Target, methylated-DNA--[protein]-cysteine S-methyltransferase from Gammaproteobacteria: MSDSIHFAVQSHPFAALLAARDEQGVCAILLGDTTDELRADLKKRFPKQQLLEDENPETLATLKKIADFLDRPDHELKLKLHLRGTEFQMKVWDVLQHIPLGSTMSYSEVARRIGQPTAVRAVARAGASNPVALAVACHRVIRSDGGISGYRWGVERKLKLLEMERKYAKARP

Starting binder, a 76-residue minibinder: SVEAIFEEQLRLMRESPSLAPEVEKMINEALDRAPETGMPKEQQGMFDKVFYAIVHGASAEEIIRLIEDALRRLRQ

Backbone model:
């Protein structure tokens, strides 16, 4: 419980970005309107960890990969992750990590894939608690009727991400 | 009754935004019992909208609006 978390923030046309990592990998990717709100969100998510805002090369490289993905999502965002959560959260997040770019999955289907088909609302709560935007693809989870139920980082961003991913997925040969 | 549940949700949210977890618990209990009570799908959908708003961190004002919309529809 003594690992330091290194993080950095960046402005981007899509959103303010924060990436955080420890020795095991990327443990947070946050999106928002301002970098200050992201710093506060990170502290709330990791209240007992030492948070170091610095120019750690691996953290900056992660931010660059995130920015490149947001500029042109024609590839999967491949990162080494270090997720911390309950057993249930980890099962949900594992399914979300494997939803392909340009595809979606319903909350009900996620529940079925983790072997708990009646846990649809619990799946939604676990997805909303996701600390790693984009790479744990909670933006790719929608309602069975195709509706957008929400997104921790804003419904408008979720809609735009899905539209962008669909555009570039259709452009692939 | 479904209307009474929404009325209590509204009271709680108007008292304090910090009571959103209690509202979520009420929704889960109501939806868990929906097969036994025969709750219509439309009414289940009204609860779902409030649930997803809470889970995704909607403002108290947005949550209240959704509850008010549900009550308006039930009272027609």
């Amino acid at each position: 419980m003594s690992d330091s978390i290194h993080f950095a923030v960046q402005s981007h046309p899509f959103a303010a970005l924060l990436a955080a990592r420890d020795e095991q990998g990327v443990c947070a990717i946050l999106l928002g309107d301002t970098t200050d709100e992201l710093r506060a969100d990170l502290k709330k998510r990791f209240p007992k960890q030492q948070l170091l805002e610095d120019e750690n090369p691996e953290t900056l490289a992660t931010l660059k990969k995130i920015a490149d993905f947001l500029d042109r999502p024609d590839h999967e965002l491949k990162l080494k992750l270090h997720l911390r959560g309950t057993e249930f959260q980890m099962k949900v997040w594992d399914v979300l990590q494997h939803i392909p770019l340009g595809s979606t999955m319903s909350y009900s289907e996620v529940a079925r894939r983790i072997g708990q088909p009646t846990a649809v609302r619990a799946v939604a709560r676990a997805g909303a608690s996701n600390p790693v935007a984009l790479a744990v693809a909670c933006h790719r989870v929608i309602r069975s009727d195709g509706g957008i139920s929400g997104y921790r980082w804003g419904v408008e961003r979720k809609l735009k991400l899905l539209e962008m991913e669909r555009k570039y997925a259709k452009a692939r040969p | 009754s479904v209307e009474a549940i929404f009325e209590e949700q509204l009271r709680l949210m108007r008292e304090s935004p910090s009571l959103a977890p209690e509202v979520e618990k009420m929704i889960n209990e109501a939806l868990d019992r929906a097969p036994e009570t025969g709750m219509p799908k439309e009414q289940q959908g009204m609860f779902d909208k409030v649930f997803y708003a809470i889970v995704h961190g909607a403002s108290a004002e947005e949550i209240i609006r959704l509850i008010e919309d549900a009550l308006r529809r039930l009272r027609q």

The target repairs alkylated DNA by moving the alkyl group onto one of its own cysteines. Every structure and outcome on this page is computed, not measured: a model generates each interface, and scoring it gives a predicted effect on binding. Whether any of these designs really binds is unknown.

The starting binder uses two of its helices. On helix 2, Glu24 forms a salt bridge with the target's Arg125, while Asn28 (hydrogen bond), Leu31 (packing) and Asp32 (salt bridge) all meet the target's Arg121. On helix 3, Phe51 also packs against Arg121, and Tyr52 sits on Tyr107, Ala124 and Ser149. Val55 lies against Arg125 and Ala128, and its backbone hydrogen-bonds to Arg152. His56 rests on the loop residues Gly150 and Tyr151. The site is thus rich in arginine, with small and aromatic residues beside it.

Each variant below is built on the running best, which at first is the starting binder.

### Y52D

This mutation puts an aspartate in place of Tyr52 on helix 3. The predicted effect is neutral, and the running best stays as it is. Tyr52 covers Tyr107, Ala124 and Ser149 of the target; Asp52 keeps only Ser149 and adds a side-chain hydrogen bond to the backbone of Gly150. The binder also shifts in the model, and His56 gains a hydrogen bond to the Gly150 backbone. The new polar contacts may make up for the lost aromatic packing.

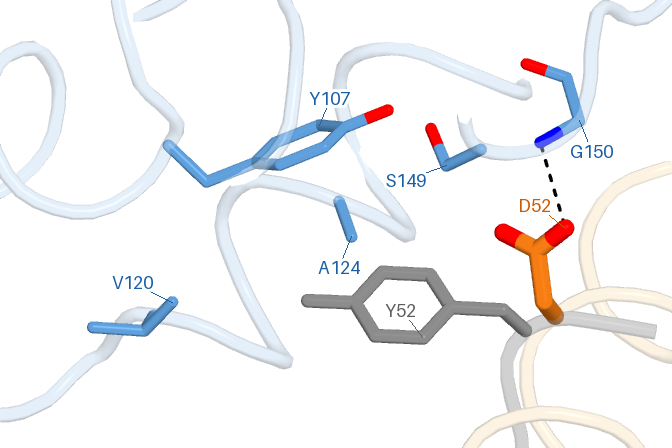
Close-up of Y52D, old side chain in gray and new one in orange, with target residues Tyr107, Val120, Ala124, Ser149 and Gly150 in blue. The close-ups each come from a single predicted structure, whose polar contacts are dashed; the text follows the consensus of the predictions, so the two can differ.

### N28W and G57W

Two tryptophans enter here, one at Asn28 on helix 2 and one at Gly57 in the loop after helix 3. The variant ranks far lower than the running best, which is kept. Asn28 hydrogen-bonds to the target's Arg121, and Gly57 only grazes Arg152. The model gives no reliable placement for either tryptophan. Two large side chains may be too bulky for these spots, but the pair cannot show which one matters more.

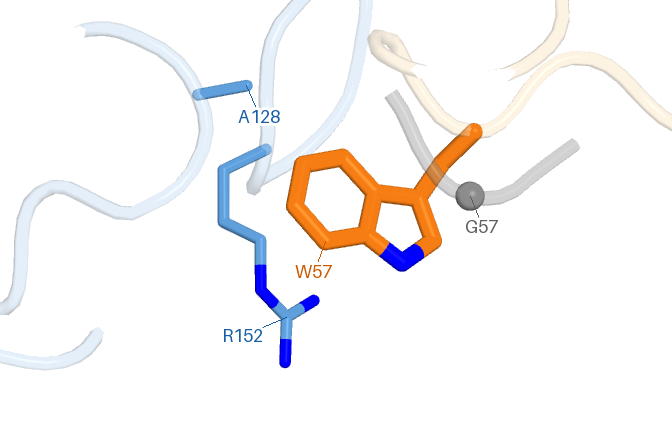
Close-up of G57W with target residues Ala128 and Arg152.

### L31F

Leu31, on helix 2, becomes phenylalanine. The variant is a poorer predicted binder, so the running best is unchanged. Leu31 packs on the target's Arg121, a residue that several binder side chains already share. Phe31 is not placed with confidence. Its larger, rigid ring is probably harder to fit into this crowded spot than leucine.

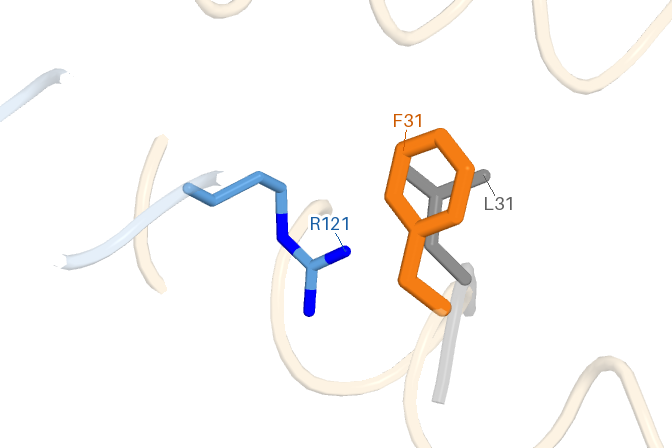
Close-up of L31F beside target residue Arg121.

### F51Y and V55P

Both mutations fall on helix 3: Phe51 gains a hydroxyl as tyrosine, and Val55 becomes proline. The change is computed to be strongly unfavorable and is not carried forward. Phe51 packs on the target's Arg121; Val55 packs on Arg125 and Ala128 and holds Arg152 through its backbone. Neither replacement has a dependable pose. Proline generally fits poorly within a helix, which may contribute, though the two effects cannot be separated.

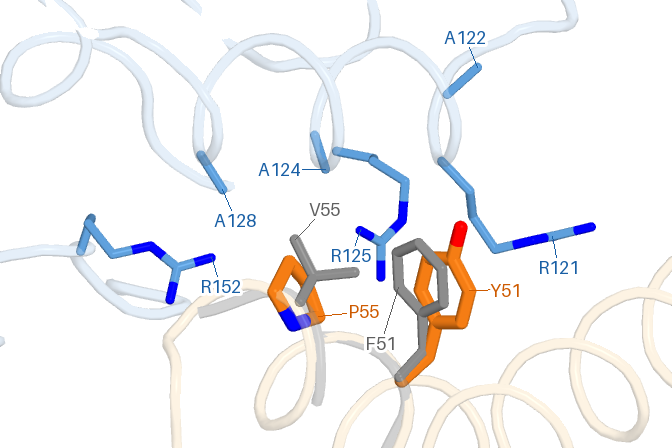
F51Y and V55P laid onto the earlier design's pose, with target residues Arg121, Ala122, Ala124, Arg125, Ala128 and Arg152.

### E24K and F51Y

Glu24 on helix 2 becomes lysine, and Phe51 on helix 3 becomes tyrosine. This variant also ranks far lower, leaving the running best in place. Glu24 forms a salt bridge with the target's Arg125, and Phe51 packs on Arg121. The modelled positions of the new side chains are uncertain. Lysine would bring positive charge towards an arginine, a likely source of repulsion, but the tyrosine may share the blame.

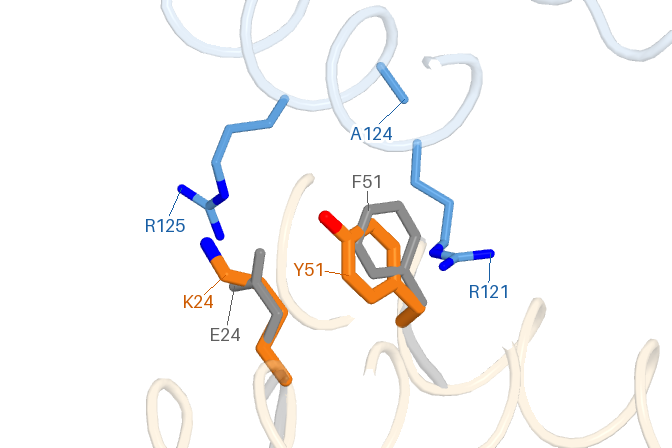
E24K and F51Y laid onto the earlier design's pose, with target residues Arg121, Ala124 and Arg125.

### H56D

The mutation replaces His56, near the end of helix 3, with aspartate. Its predicted effect is strongly negative, and the running best stands. His56 lies against Gly150 and Tyr151 in a target loop, and the model cannot settle where Asp56 goes. Aspartate has no ring to lay on these residues, which may outweigh any benefit of negative charge near arginines.

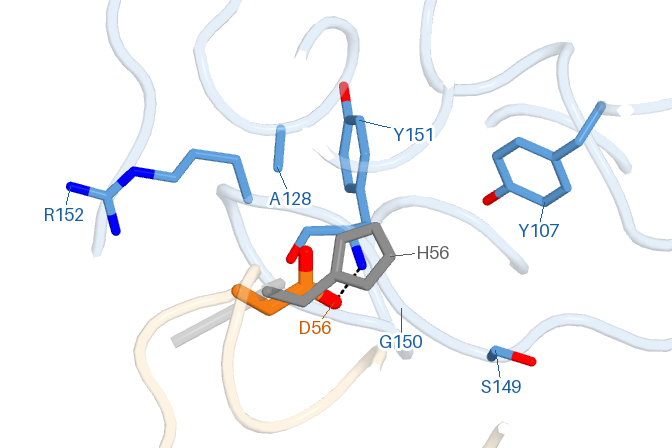
Close-up of H56D with target residues Tyr107, Ala128, Ser149, Gly150, Tyr151 and Arg152.

### F51V and V55F

Here the binder's Phe51 becomes valine and Val55 becomes phenylalanine, so the large side chain moves one helical turn along. The variant is a far poorer predicted binder, and the running best is retained. Phe51 packs on the target's Arg121, whereas Val55 sits on Arg125 and Ala128 with a backbone hydrogen bond to Arg152. Neither new contact set can be read reliably. Total bulk is similar, so its position probably matters: a large group at 51 and a small one at 55.

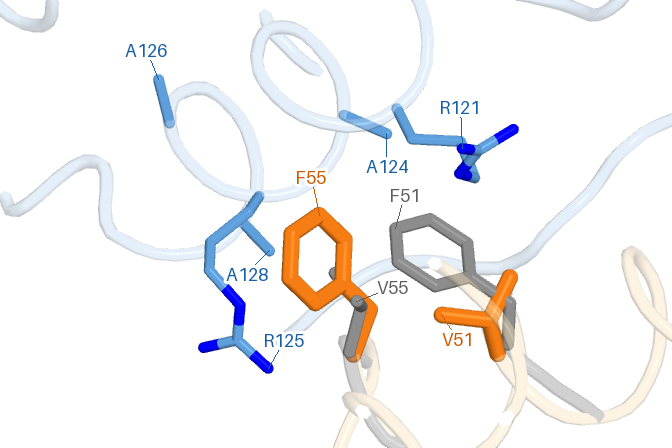
F51V and V55F laid onto the earlier design's pose, with target residues Arg121, Ala124, Arg125, Ala126 and Ala128.

### D69E

Asp69, on helix 4, becomes glutamate, one carbon longer with the same charge. The variant ranks higher and becomes the running best. Neither side chain has a lasting contact with the target, so the interface does not explain the gain.

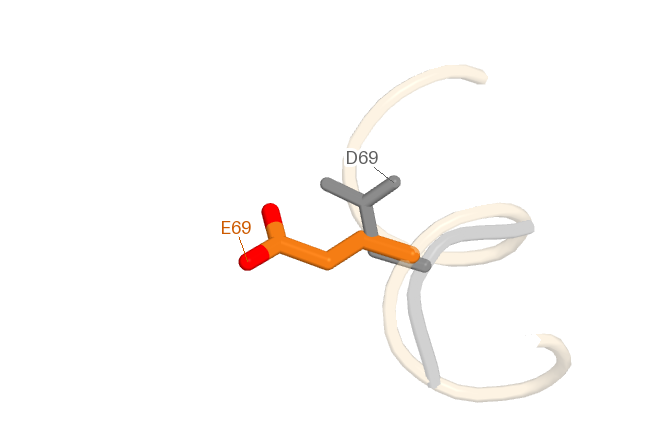
Close-up of D69E, with no target residue close enough to be drawn.

### H56K

Lysine now replaces His56. The mutation is computed to be strongly unfavorable, and the D69E design remains the running best. In that design His56 packs on the target's Ala128 as well as Gly150 and Tyr151. Lys56 has no trustworthy position. Like aspartate, lysine lacks an aromatic ring, and its positive charge is unlikely to help in a site rich in arginine.

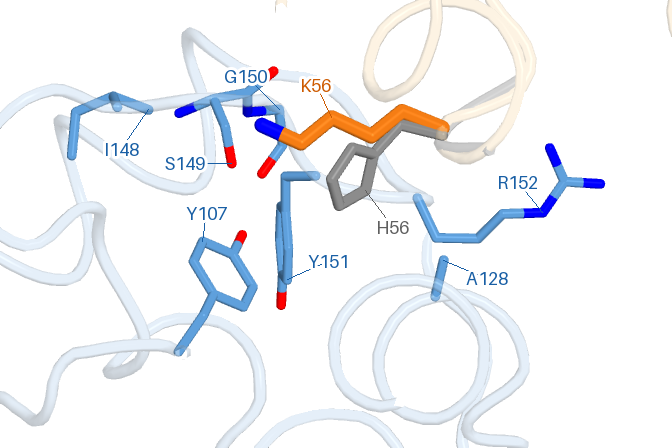
H56K laid onto the earlier design's pose, with target residues Tyr107, Ala128, Ile148, Ser149, Gly150, Tyr151 and Arg152.

### F51M and Y52M

Two neighboring aromatics on helix 3, Phe51 and Tyr52, both become methionine. The predicted effect is strongly negative, and the running best does not change. Phe51 packs on the target's Arg121; Tyr52 covers Tyr107, Ala124 and Ser149. The methionines are modelled without confidence. Methionine is nonpolar and fairly large but has no ring, so losing two aromatic faces at once is a plausible cause.

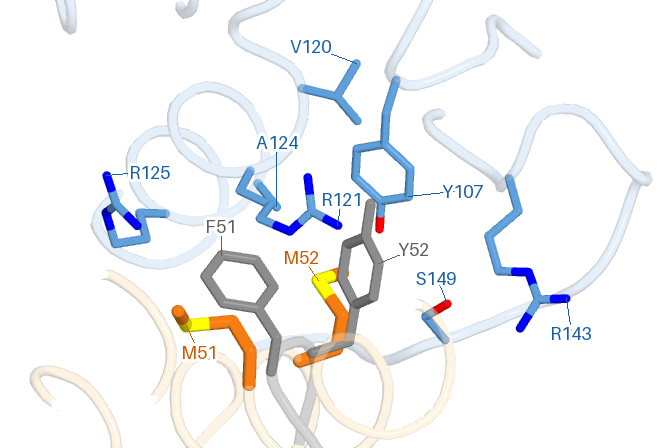
Close-up of F51M and Y52M with target residues Tyr107, Val120, Arg121, Ala124, Arg125, Arg143 and Ser149.

### H56S

Serine takes the place of His56. It makes a poorer predicted binder, and the running best is kept. His56 touches the target's Ala128, Gly150 and Tyr151, while Ser56 keeps only Tyr151. The small side chain probably leaves much of this surface uncovered.

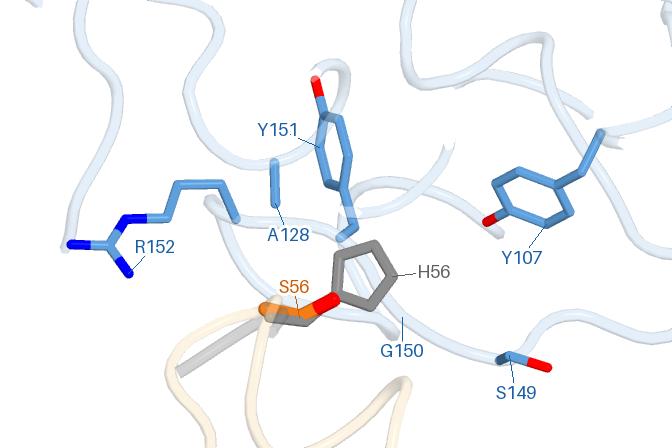
Close-up of H56S with target residues Tyr107, Ala128, Ser149, Gly150, Tyr151 and Arg152.

### S18E and H56Y

Ser18, in a loop, becomes glutamate, and His56 becomes tyrosine. The pair is computed to be favorable, and this variant is the new running best. Tyr56 retains the target contacts of His56 with Ala128, Gly150 and Tyr151, then adds packing on Ser149 and a hydrogen bond to Tyr107. A larger aromatic side chain with a hydroxyl suits such a surface. Residue 18 has no steady target contact before or after, but its share in the gain is untested.

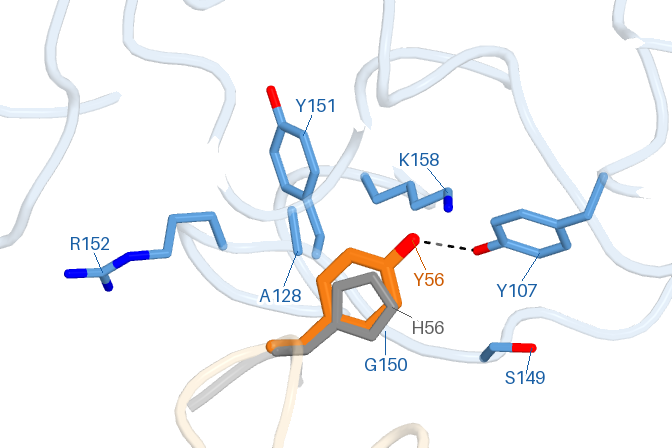
Close-up of H56Y with target residues Tyr107, Ala128, Ser149, Gly150, Tyr151, Arg152 and Lys158.

### F51L and Y52F

Phe51 becomes leucine and Tyr52 becomes phenylalanine. The variant ranks far lower, so the running best holds. Phe51 packs on the target's Arg121, and Tyr52 on Tyr107, Ala124 and Ser149; the replacements have no well-defined pose. Position 51 loses its ring and position 52 its hydroxyl. Either loss could matter, and the pair does not tell them apart.

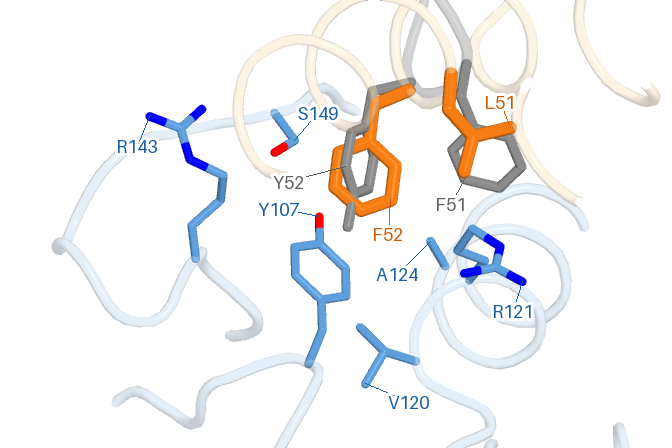
Close-up of F51L and Y52F with target residues Tyr107, Val120, Arg121, Ala124, Arg143 and Ser149.

### G45D

Gly45, at the start of helix 3, becomes aspartate. The variant ranks level with the running best, which is not replaced. Gly45 has no steady target contact, while Asp45 forms a salt bridge with the target's Arg143. The charges match well, yet the new contact brings no predicted gain, perhaps because it is exposed to water.

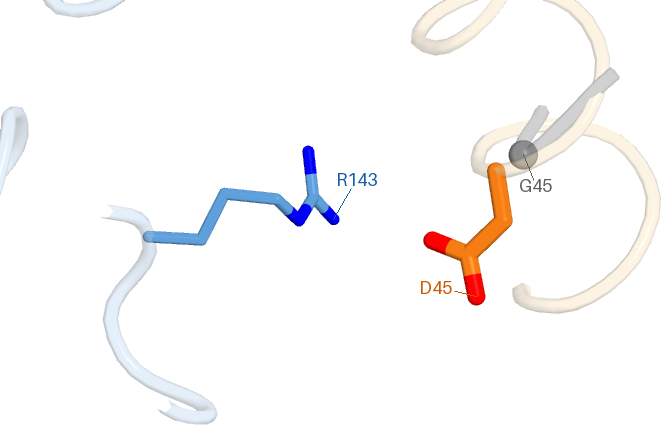
Close-up of G45D with target residue Arg143.

### G45D and D48E

G45D returns, now joined by D48E one turn further along helix 3. This variant is a better predicted binder and becomes the running best. Asp48 makes only slight contact with the target's Arg143; Glu48, one carbon longer, forms a salt bridge with it. Asp45 has no steady contact this time. As G45D alone is neutral, the longer acid at 48 probably matters, though D48E is untested by itself.

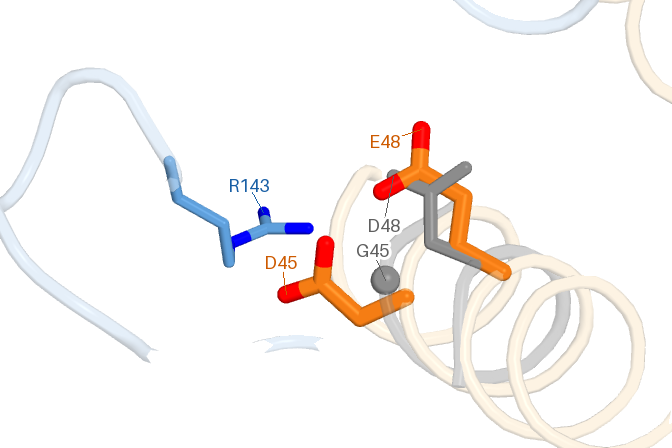
Close-up of G45D and D48E with target residue Arg143.

### The best design

The overall best is this last variant, which carries S18E, G45D, D48E, H56Y and D69E. It ranks far higher than the starting binder, and its interface is modelled with confidence.

Final binder: SVEAIFEEQLRLMRESPELAPEVEKMINEALDRAPETGMPKEQQDMFEKVFYAIVYGASAEEIIRLIEEALRRLRQ

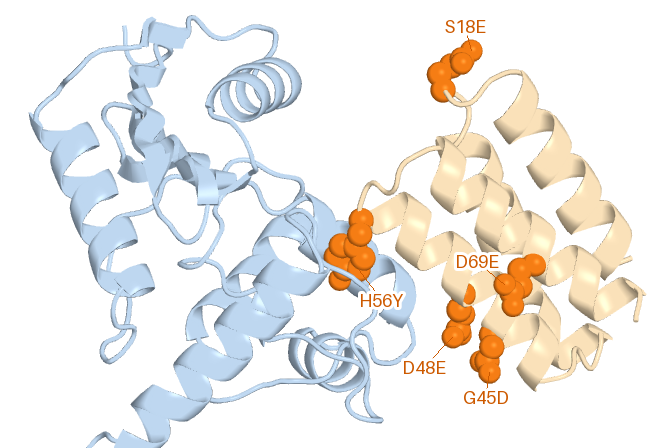
The whole final complex, target in pale blue and binder in pale orange, with the side chains that differ from the start as orange spheres.

### What this target wants from a binder

The predictions favor acids facing the target's arginines: Glu24 for Arg125, Asp32 for Arg121 and Glu48 for Arg143. Reach seems to count as well as charge, since Glu48 makes a salt bridge where Asp48 barely does. Asp32 was never varied, and the lysine at 24 was tried only alongside F51Y.

Around Arg121, they favor keeping Asn28, Leu31 and Phe51. Phenylalanine at 31 is unfavorable by itself. At 51, tyrosine, valine, methionine and leucine all appear in much poorer variants, but always with a second mutation, so the case for phenylalanine is strong without being isolated.

Position 56 gives the clearest lesson. It wants an aromatic side chain, with tyrosine ahead of histidine, though tyrosine arrived together with S18E. Aspartate, lysine and serine all do worse there.

Position 52 is less settled: aspartate matches tyrosine, while methionine and phenylalanine fail only in pairs with changes at 51. Val55 is best left small and within an intact helix, again on paired evidence. The predictions speak against bulky additions at 28 and 57 together, and against positive charge facing the arginines. Finally, D69E shows that a predicted gain can come from outside the interface, with no contact to explain it.